# Shaping a minibinder against a thioredoxin domain

The target is a thioredoxin domain-containing protein from Polysphondylium violaceum. Its site combines a hydrophobic helical surface, bordered by charged residues, with neighbouring loops.

Target sequence: MSIIEIKSASQFDEELSTNELVIIYYTAKWCRAIGPAVRVLGEDNPSVIFLKVDIDLVSDHPLVKSVTSLPHFVSRKNGVEIEEFTGASPDNLKKMIAELVK

Starting binder, 88 residues: SEEESMQLQLNFMAADLQAMKEFVDKIDDADKFRRFIRVLKEQIEEDENTLKTRKFKNQAQKRMLEEILKEKKELLKYAKKRFKEKFQ

Predicted starting complex, target first:
Amino acid sequence: MSIIEIKSASQFDEELSTNELVIIYYTAKWCRAIGPAVRVLGEDNPSVIFLKVDIDLVSDHPLVKSVTSLPHFVSRKNGVEIEEFTGASPDNLKKMIAELVK
Amino acid sequence: SEEESMQLQLNFMAADLQAMKEFVDKIDDADKFRRFIRVLKEQIEEDENTLKTRKFKNQAQKRMLEEILKEKKELLKYAKKRFKEKFQ
Repeated sequence: MSIIEIKSASQFDEELSTNELVIIYYTAKWCRAIGPAVRVLGEDNPSVIFLKVDIDLVSDHPLVKSVTSLPHFVSRKNGVEIEEFTGASPDNLKKMIAELVK
Repeated sequence: SEEESMQLQLNFMAADLQAMKEFVDKIDDADKFRRFIRVLKEQIEEDENTLKTRKFKNQAQKRMLEEILKEKKELLKYAKKRFKEKFQ
């Protein structure tokens, strides 16, 4: 499974530290319709680990506190943030994945 | 605030639907297309269950879920039509 649902700040830190290619998918309980696209794109790119972060469940994490708009996507490579964007854009997500896996 | 965050999400919903339809148009593999439809159906079912069993803070939250659910159902209708056109 390439999508990990984050339920705590400590789990978030653990996954951020153990995975080379990460996309953080910040969302809330009322998920907008991009979920099926995330699933398909994640299955096509198994080297990328998607961390699904419900900002209400993990509200005490510093990275979550900085999120002001949803859905928000951040790519990280070896712990270094590469790109970010806001909005339910499968095209931007495809571009983010392509850049991340180069 | 929570209300401002919810209003921002509502403002994005129309753009979301169009972007998702464009994504659907680009799916060129029937198995991927079936997975997309299956996941979307699962999300609709989850939202329907949430709406049925709900503990909403206020009417705005309920209305937001209803609009998100409506958007997902419209996308499902579009996706089923496109699947039929492309693969049947």

All structures and binding outcomes here were computed, and none came from measurement. Mutations always refer to the binder.

## The central face and its margins

Due to Asp16Lys + Val39Leu, the predicted interaction was undermined. Binder Asp16 had formed a salt bridge with target Arg32 and touched Ala88, while binder Val39 lay against target Pro36 and Arg39. The variant had no reliable pose. Repulsion between the new lysine and target Arg32 is plausible, but neither mutation was tested alone.

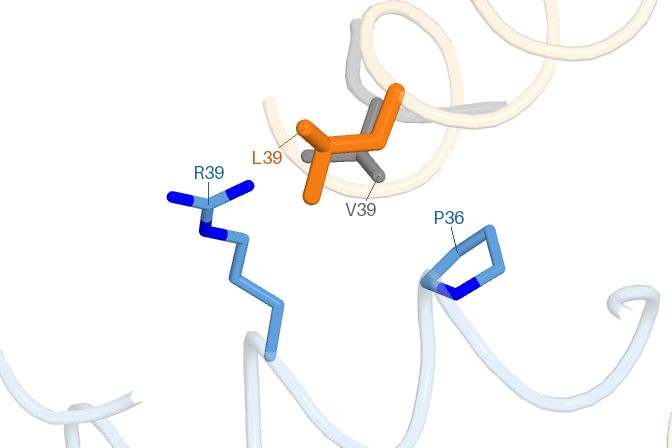
Val39Leu beside target Pro36 and Arg39, with the old side chain gray, the new one orange and target residues blue. Here and below, any dashes link polar atoms that lie close in one sampled model; the description keeps to bonds found in a majority of the models.

For Leu8Asp + Ala19Met, the model expected binding to hold. In the binder's first helix, position 8 lost its contact with target Ser69, while Met19 settled against target Ala88 and Ser89. Binder Met20 also let go of target Pro90. Gains and losses may have cancelled, and the starting design was retained.

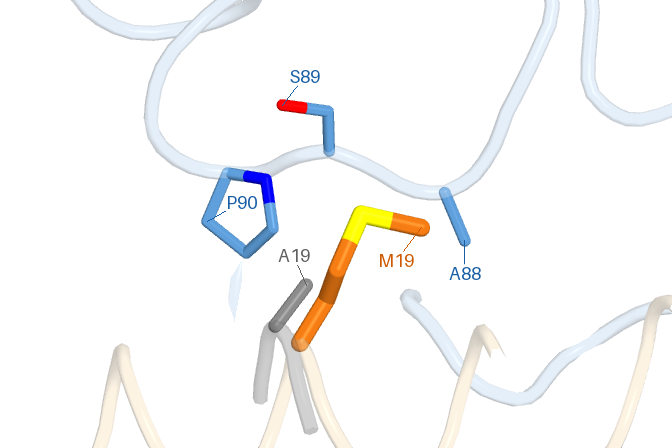
Ala19Met beside target Ala88, Ser89 and Pro90.

Judged against the best design so far, Phe23Trp + Gln43Val conferred greatly diminished predicted binding. Binder Phe23 had nestled among target Ala37, Val40, Leu41 and Pro90, and binder Gln43 against target Pro36. No dependable complex emerged. Tryptophan may have been too large for that hydrophobic patch, although valine could also have contributed.

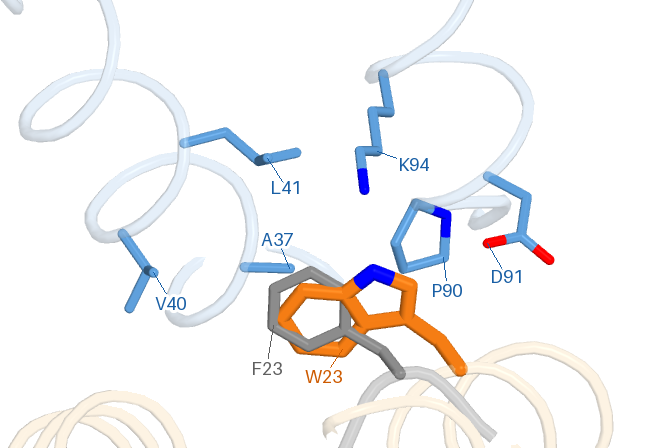
Phe23Trp among target Ala37, Val40, Leu41 and Pro90.

Phe12Trp + Phe23Arg was a large loss for predicted binding. Binder Phe12 had only grazed target Arg32 and Leu70, whereas binder Phe23 was well packed. Putting a charge into its nonpolar surroundings seems the likelier cause, but the binder could not be placed reliably.

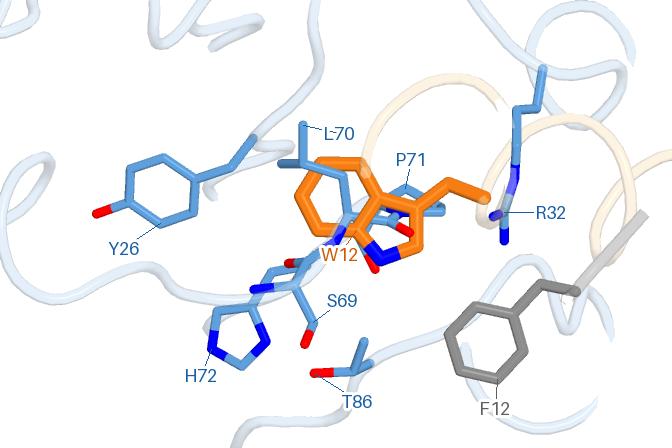
Phe12Trp laid onto the earlier pose, near target Arg32, Ser69 and Leu70.

Due to Ala19Leu + Arg54Tyr, the modelled interaction was reinforced. Binder Ala19 had scarcely reached target Ala88 and Pro90, but leucine rested on Ser89. In the binder's loop, Tyr54 met target Lys29, where arginine had found no lasting partner. Binder Glu42 also gained a salt bridge to target Arg39. Either mutation may have helped by extending the packing, and both were carried forward.

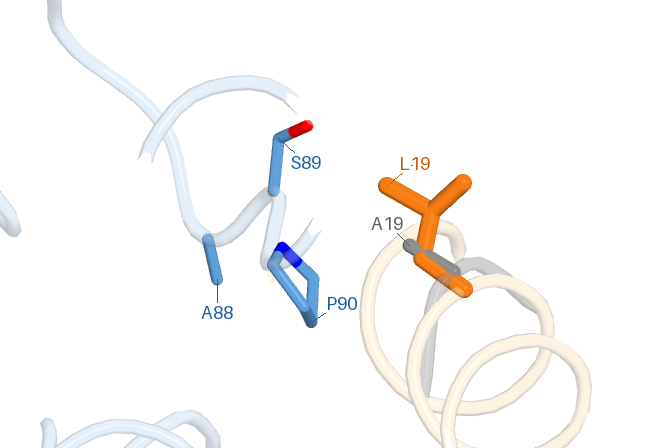
Ala19Leu beside target Ala88, Ser89 and Pro90.

## Along the binder's first and second helices

For Arg35Ala, the model expected binding to fall sharply. From the second helix, binder Arg35 had formed salt bridges with target Glu43 and Asp44. Alanine has neither the reach nor the charge for this, and no convincing pose remained, suggesting that the acidic pair helped anchor the binder.

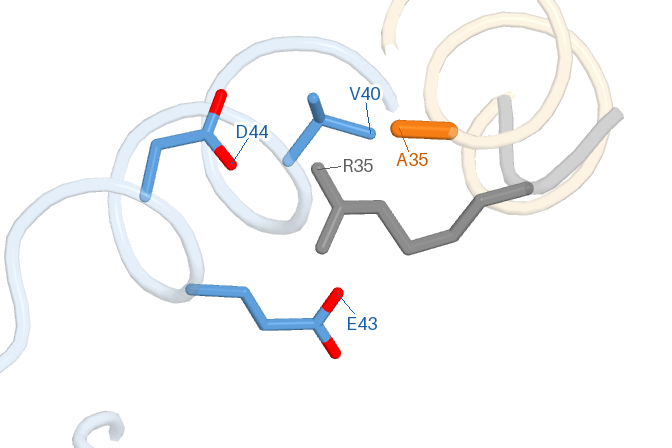
Arg35Ala laid onto the earlier pose, near target Val40, Glu43 and Asp44.

Against the best design so far, Phe23Ile + Leu40Tyr conferred much weaker predicted binding. Binder Phe23 had contacted target Ala37, Leu41, Pro90 and Lys94, and binder Leu40 had touched target Pro36. The new arrangement was uncertain, so lost ring packing and crowding by tyrosine were both possible causes.

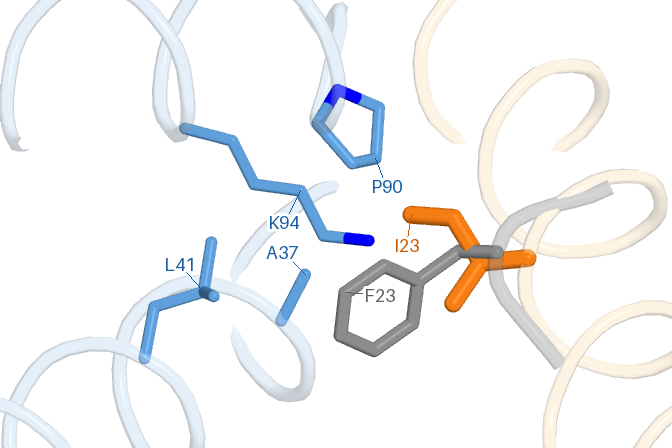
Phe23Ile laid onto the earlier pose, among target Ala37, Leu41, Pro90 and Lys94.

Gln9Glu was binding-neutral in the prediction. This first-helix position lost its contact with target Leu70. Elsewhere, binder Tyr54 gained a hydrogen bond to target Asp56 and binder Ile68 reached target Ala33, perhaps compensating. The mutation was not kept.

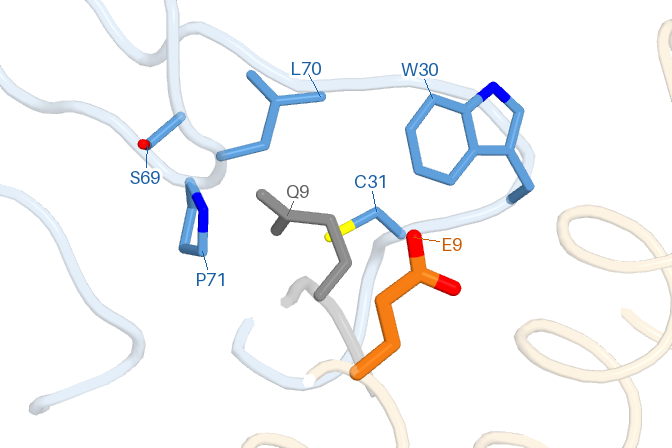
Gln9Glu near target Trp30, Ser69 and Leu70.

With Asp16Leu, the computed interaction was undisturbed. Aspartate had leaned on target Ala88, and leucine leaned on Ala33 instead. Binder Glu46 and Asp47 gained salt bridges to target Arg32, and binder Thr50 a hydrogen bond to it, while binder Glu42 lost its bridge. A negative charge at position 16 therefore seemed dispensable, though aspartate was retained.

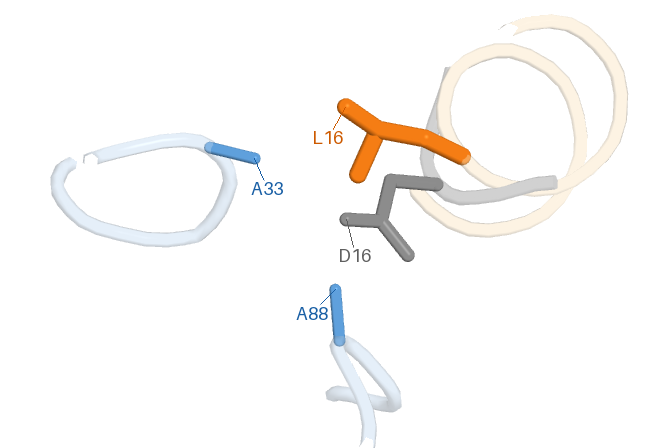
Asp16Leu beside target Ala33 and Ala88.

For Gln9Leu + Gln43His, the model expected binding to drop steeply. Binder position 9 again left target Leu70. His43, in the binder's second helix, still lay against target Gly35 and Pro36 but lacked glutamine's hydrogen bond to the Gly35 backbone. Binder Arg38 also came near the like-charged target Arg39. The rigid ring may have fitted poorly, but its effect was not isolated.

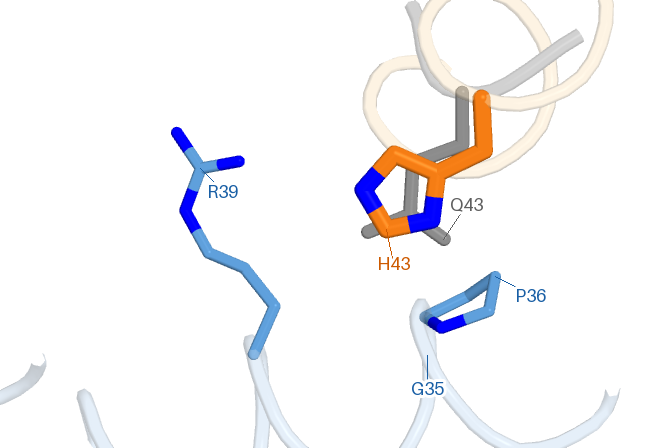
Gln43His beside target Gly35, Pro36 and Arg39.

Compared with the best design so far, Lys32Leu conferred far poorer predicted binding. Binder Lys32 had paired with target Asp44, and the leucine variant gave no trustworthy pose. A positive side chain probably suited this acidic edge better than a hydrophobic one.

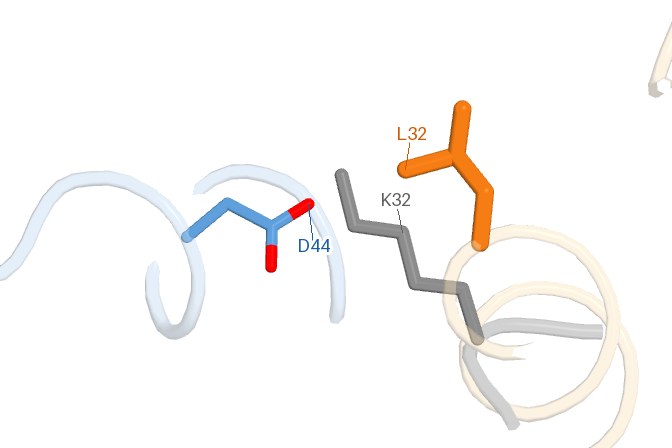
Lys32Leu laid onto the earlier pose, near target Asp44.

Phe23Ile alone was a heavy loss for modelled binding. The binder again lacked a reliable placement, so this mutation did not need Leu40Tyr to do harm. The smaller, branched isoleucine presumably could not span target Ala37, Leu41, Pro90 and Lys94 as the flat ring had.

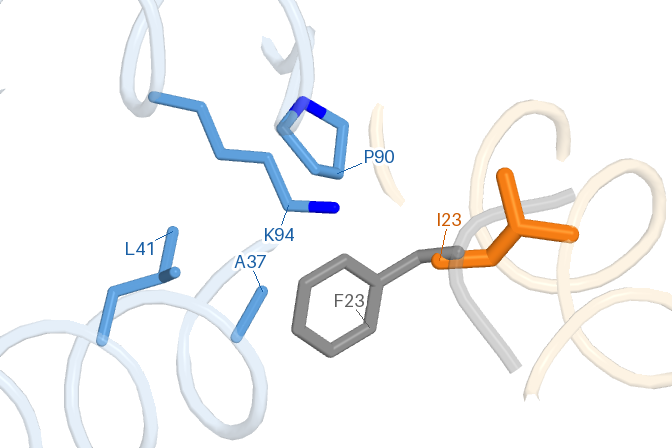
Phe23Ile superimposed on the earlier pose, with target Ala37, Leu41, Pro90 and Lys94.

Due to Gln43Ser, the predicted interaction was strongly reinforced. Serine gave up the hydrogen bond and packing with target Gly35 but stayed against Pro36, while binder Phe23, Arg35 and Val39 all gained contact with target Val40. A small side chain may have let the helices seat more closely. Binder Lys32 lost its bridge to target Asp44, so that bond alone did not explain the Lys32Leu result. This became the best design so far.

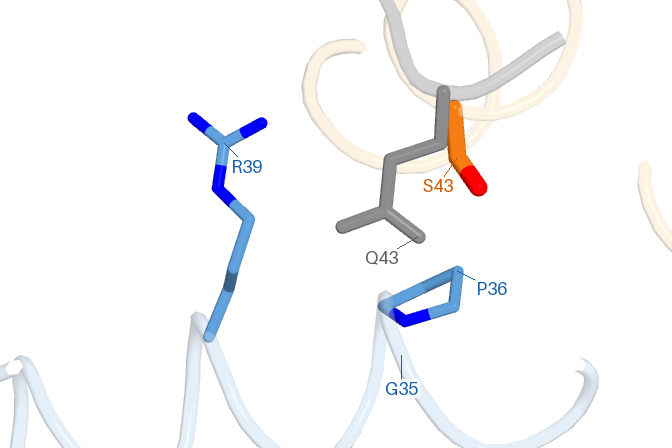
Gln43Ser beside target Gly35, Pro36 and Arg39.

## Around the target's tryptophan loop

For Met20Val + Lys72Tyr, the model expected binding to fall markedly. Binder Met20 had fitted against target Ile34, Ala37 and Pro90, whereas the shorter valine only brushed the surface. In the binder's third helix, Tyr72 kept lysine's hydrogen bond to the target Arg32 backbone and added packing with Arg32 and Pro36. Binder Phe23 and Arg35 lost contact with target Val40, so either mutation may have loosened the central fit.

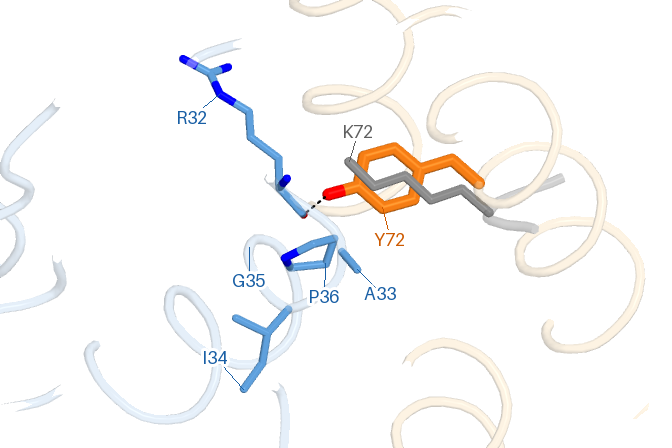
Lys72Tyr beside target Arg32, Ala33 and Pro36.

Judged against the best design so far, Asp16Asn + Tyr54Leu conferred greatly reduced predicted binding. The original residues had touched target Ala88 and Lys29, respectively, and the variant had no credible pose. The earlier tolerance of Asp16Leu points tentatively to the lost tyrosine, although asparagine could behave differently from leucine.

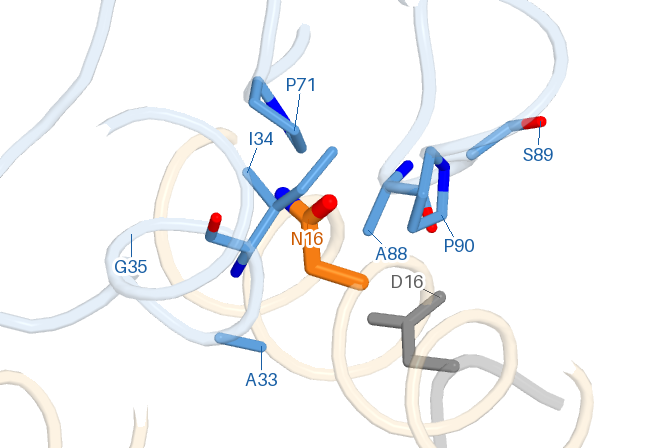
Asp16Asn laid onto the earlier pose, near target Ala33, Ile34 and Ala88.

Lys72Thr was a major loss for computed binding. Threonine kept neither the hydrogen bond to the target Arg32 backbone nor the contact with Ala33, probably because it was too short. The binder shifted: its Glu2 and Met6 met target Trp30 and its Ser5 met target Leu70, while its Asp16, Leu19 and Met20 lost contacts.

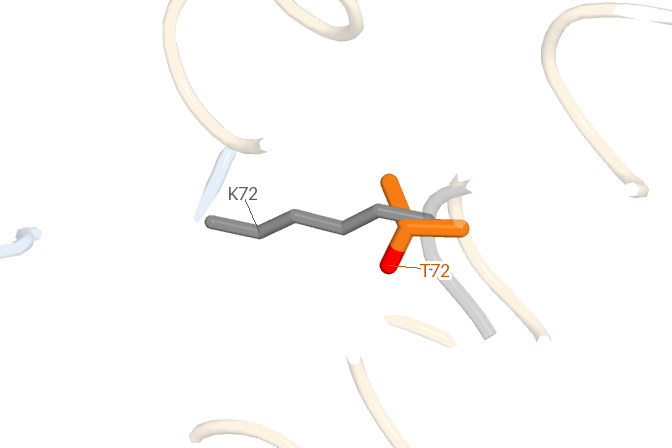
Lys72Thr with the old binder laid onto the new pose, and no target residue close enough to draw.

Due to Leu8Val + Met64Phe, the modelled interaction was reinforced. Binder position 8 had no lasting target contact before or after. In the third helix, phenylalanine replaced methionine against target Trp30. Binder Lys32 regained its bridge to target Asp44, and binder Leu40 left target Pro36. Packing between aromatic rings is a plausible explanation, though valine may have helped indirectly. Both mutations were kept.

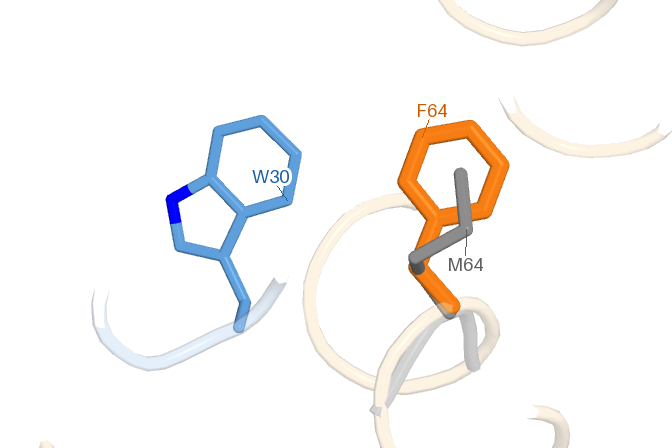
Met64Phe beside target Trp30.

For Phe56Leu + Lys72Arg, the model expected binding to fall substantially. Binder loop position 56 lost its faint contact with target Trp30. Binder Arg72 preserved the backbone hydrogen bond, but moved from target Ala33 to Pro36 and brought its charge close to target Arg32. Binder Leu19 and Met20 parted from target Ser89 and Pro90, respectively. Repulsion may have contributed, though the two mutations were not separated.

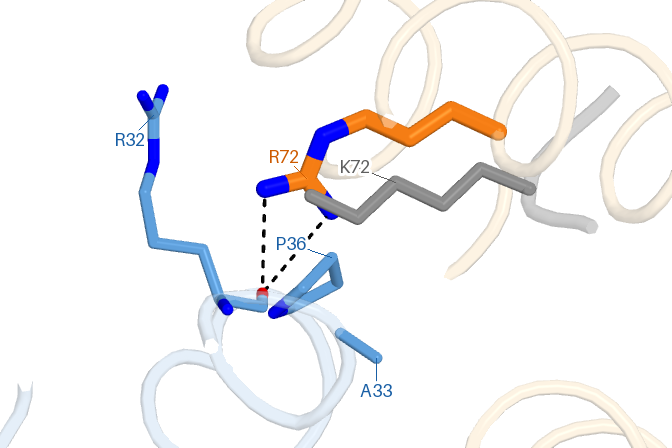
Lys72Arg beside target Arg32, Ala33 and Pro36.

## The interface as a whole

The best design overall carried Leu8Val + Ala19Leu + Gln43Ser + Arg54Tyr + Met64Phe, and its predicted binding was far better than that of the starting design, with a confidently modelled interface.

Final sequence: SEEESMQVQLNFMAADLQLMKEFVDKIDDADKFRRFIRVLKESIEEDENTLKTYKFKNQAQKRFLEEILKEKKELLKYAKKRFKEKFQ

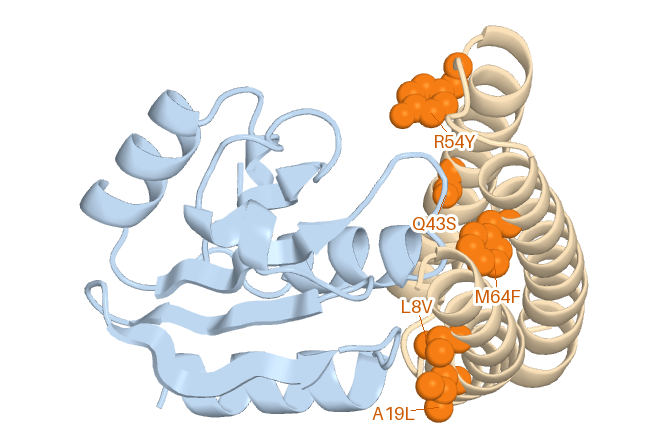
The final complex, with the target pale blue, the binder pale orange and side chains that differ from the start as orange spheres.

At the centre, the predictions favored phenylalanine at binder position 23, against the target's hydrophobic patch, and a small serine at 43, beside target Pro36. Around these they favored positive side chains at binder positions 32 and 35, facing the target's acidic edge, and lysine at 72, reaching the target Arg32 backbone. Support for binder Leu19, Met20, Tyr54 and Phe64 came only from paired mutations, but suggested sizeable aliphatic side chains near target Ser89 and Pro90, and aromatic ones at target Lys29 and Trp30.

The predictions argued against replacing binder Phe23 with isoleucine, removing the charge at 32 or 35, or shortening Lys72 to threonine. Designs with tryptophan or arginine at 23, valine or histidine at 43, or tyrosine or arginine at 72 also fared poorly, though always alongside another mutation.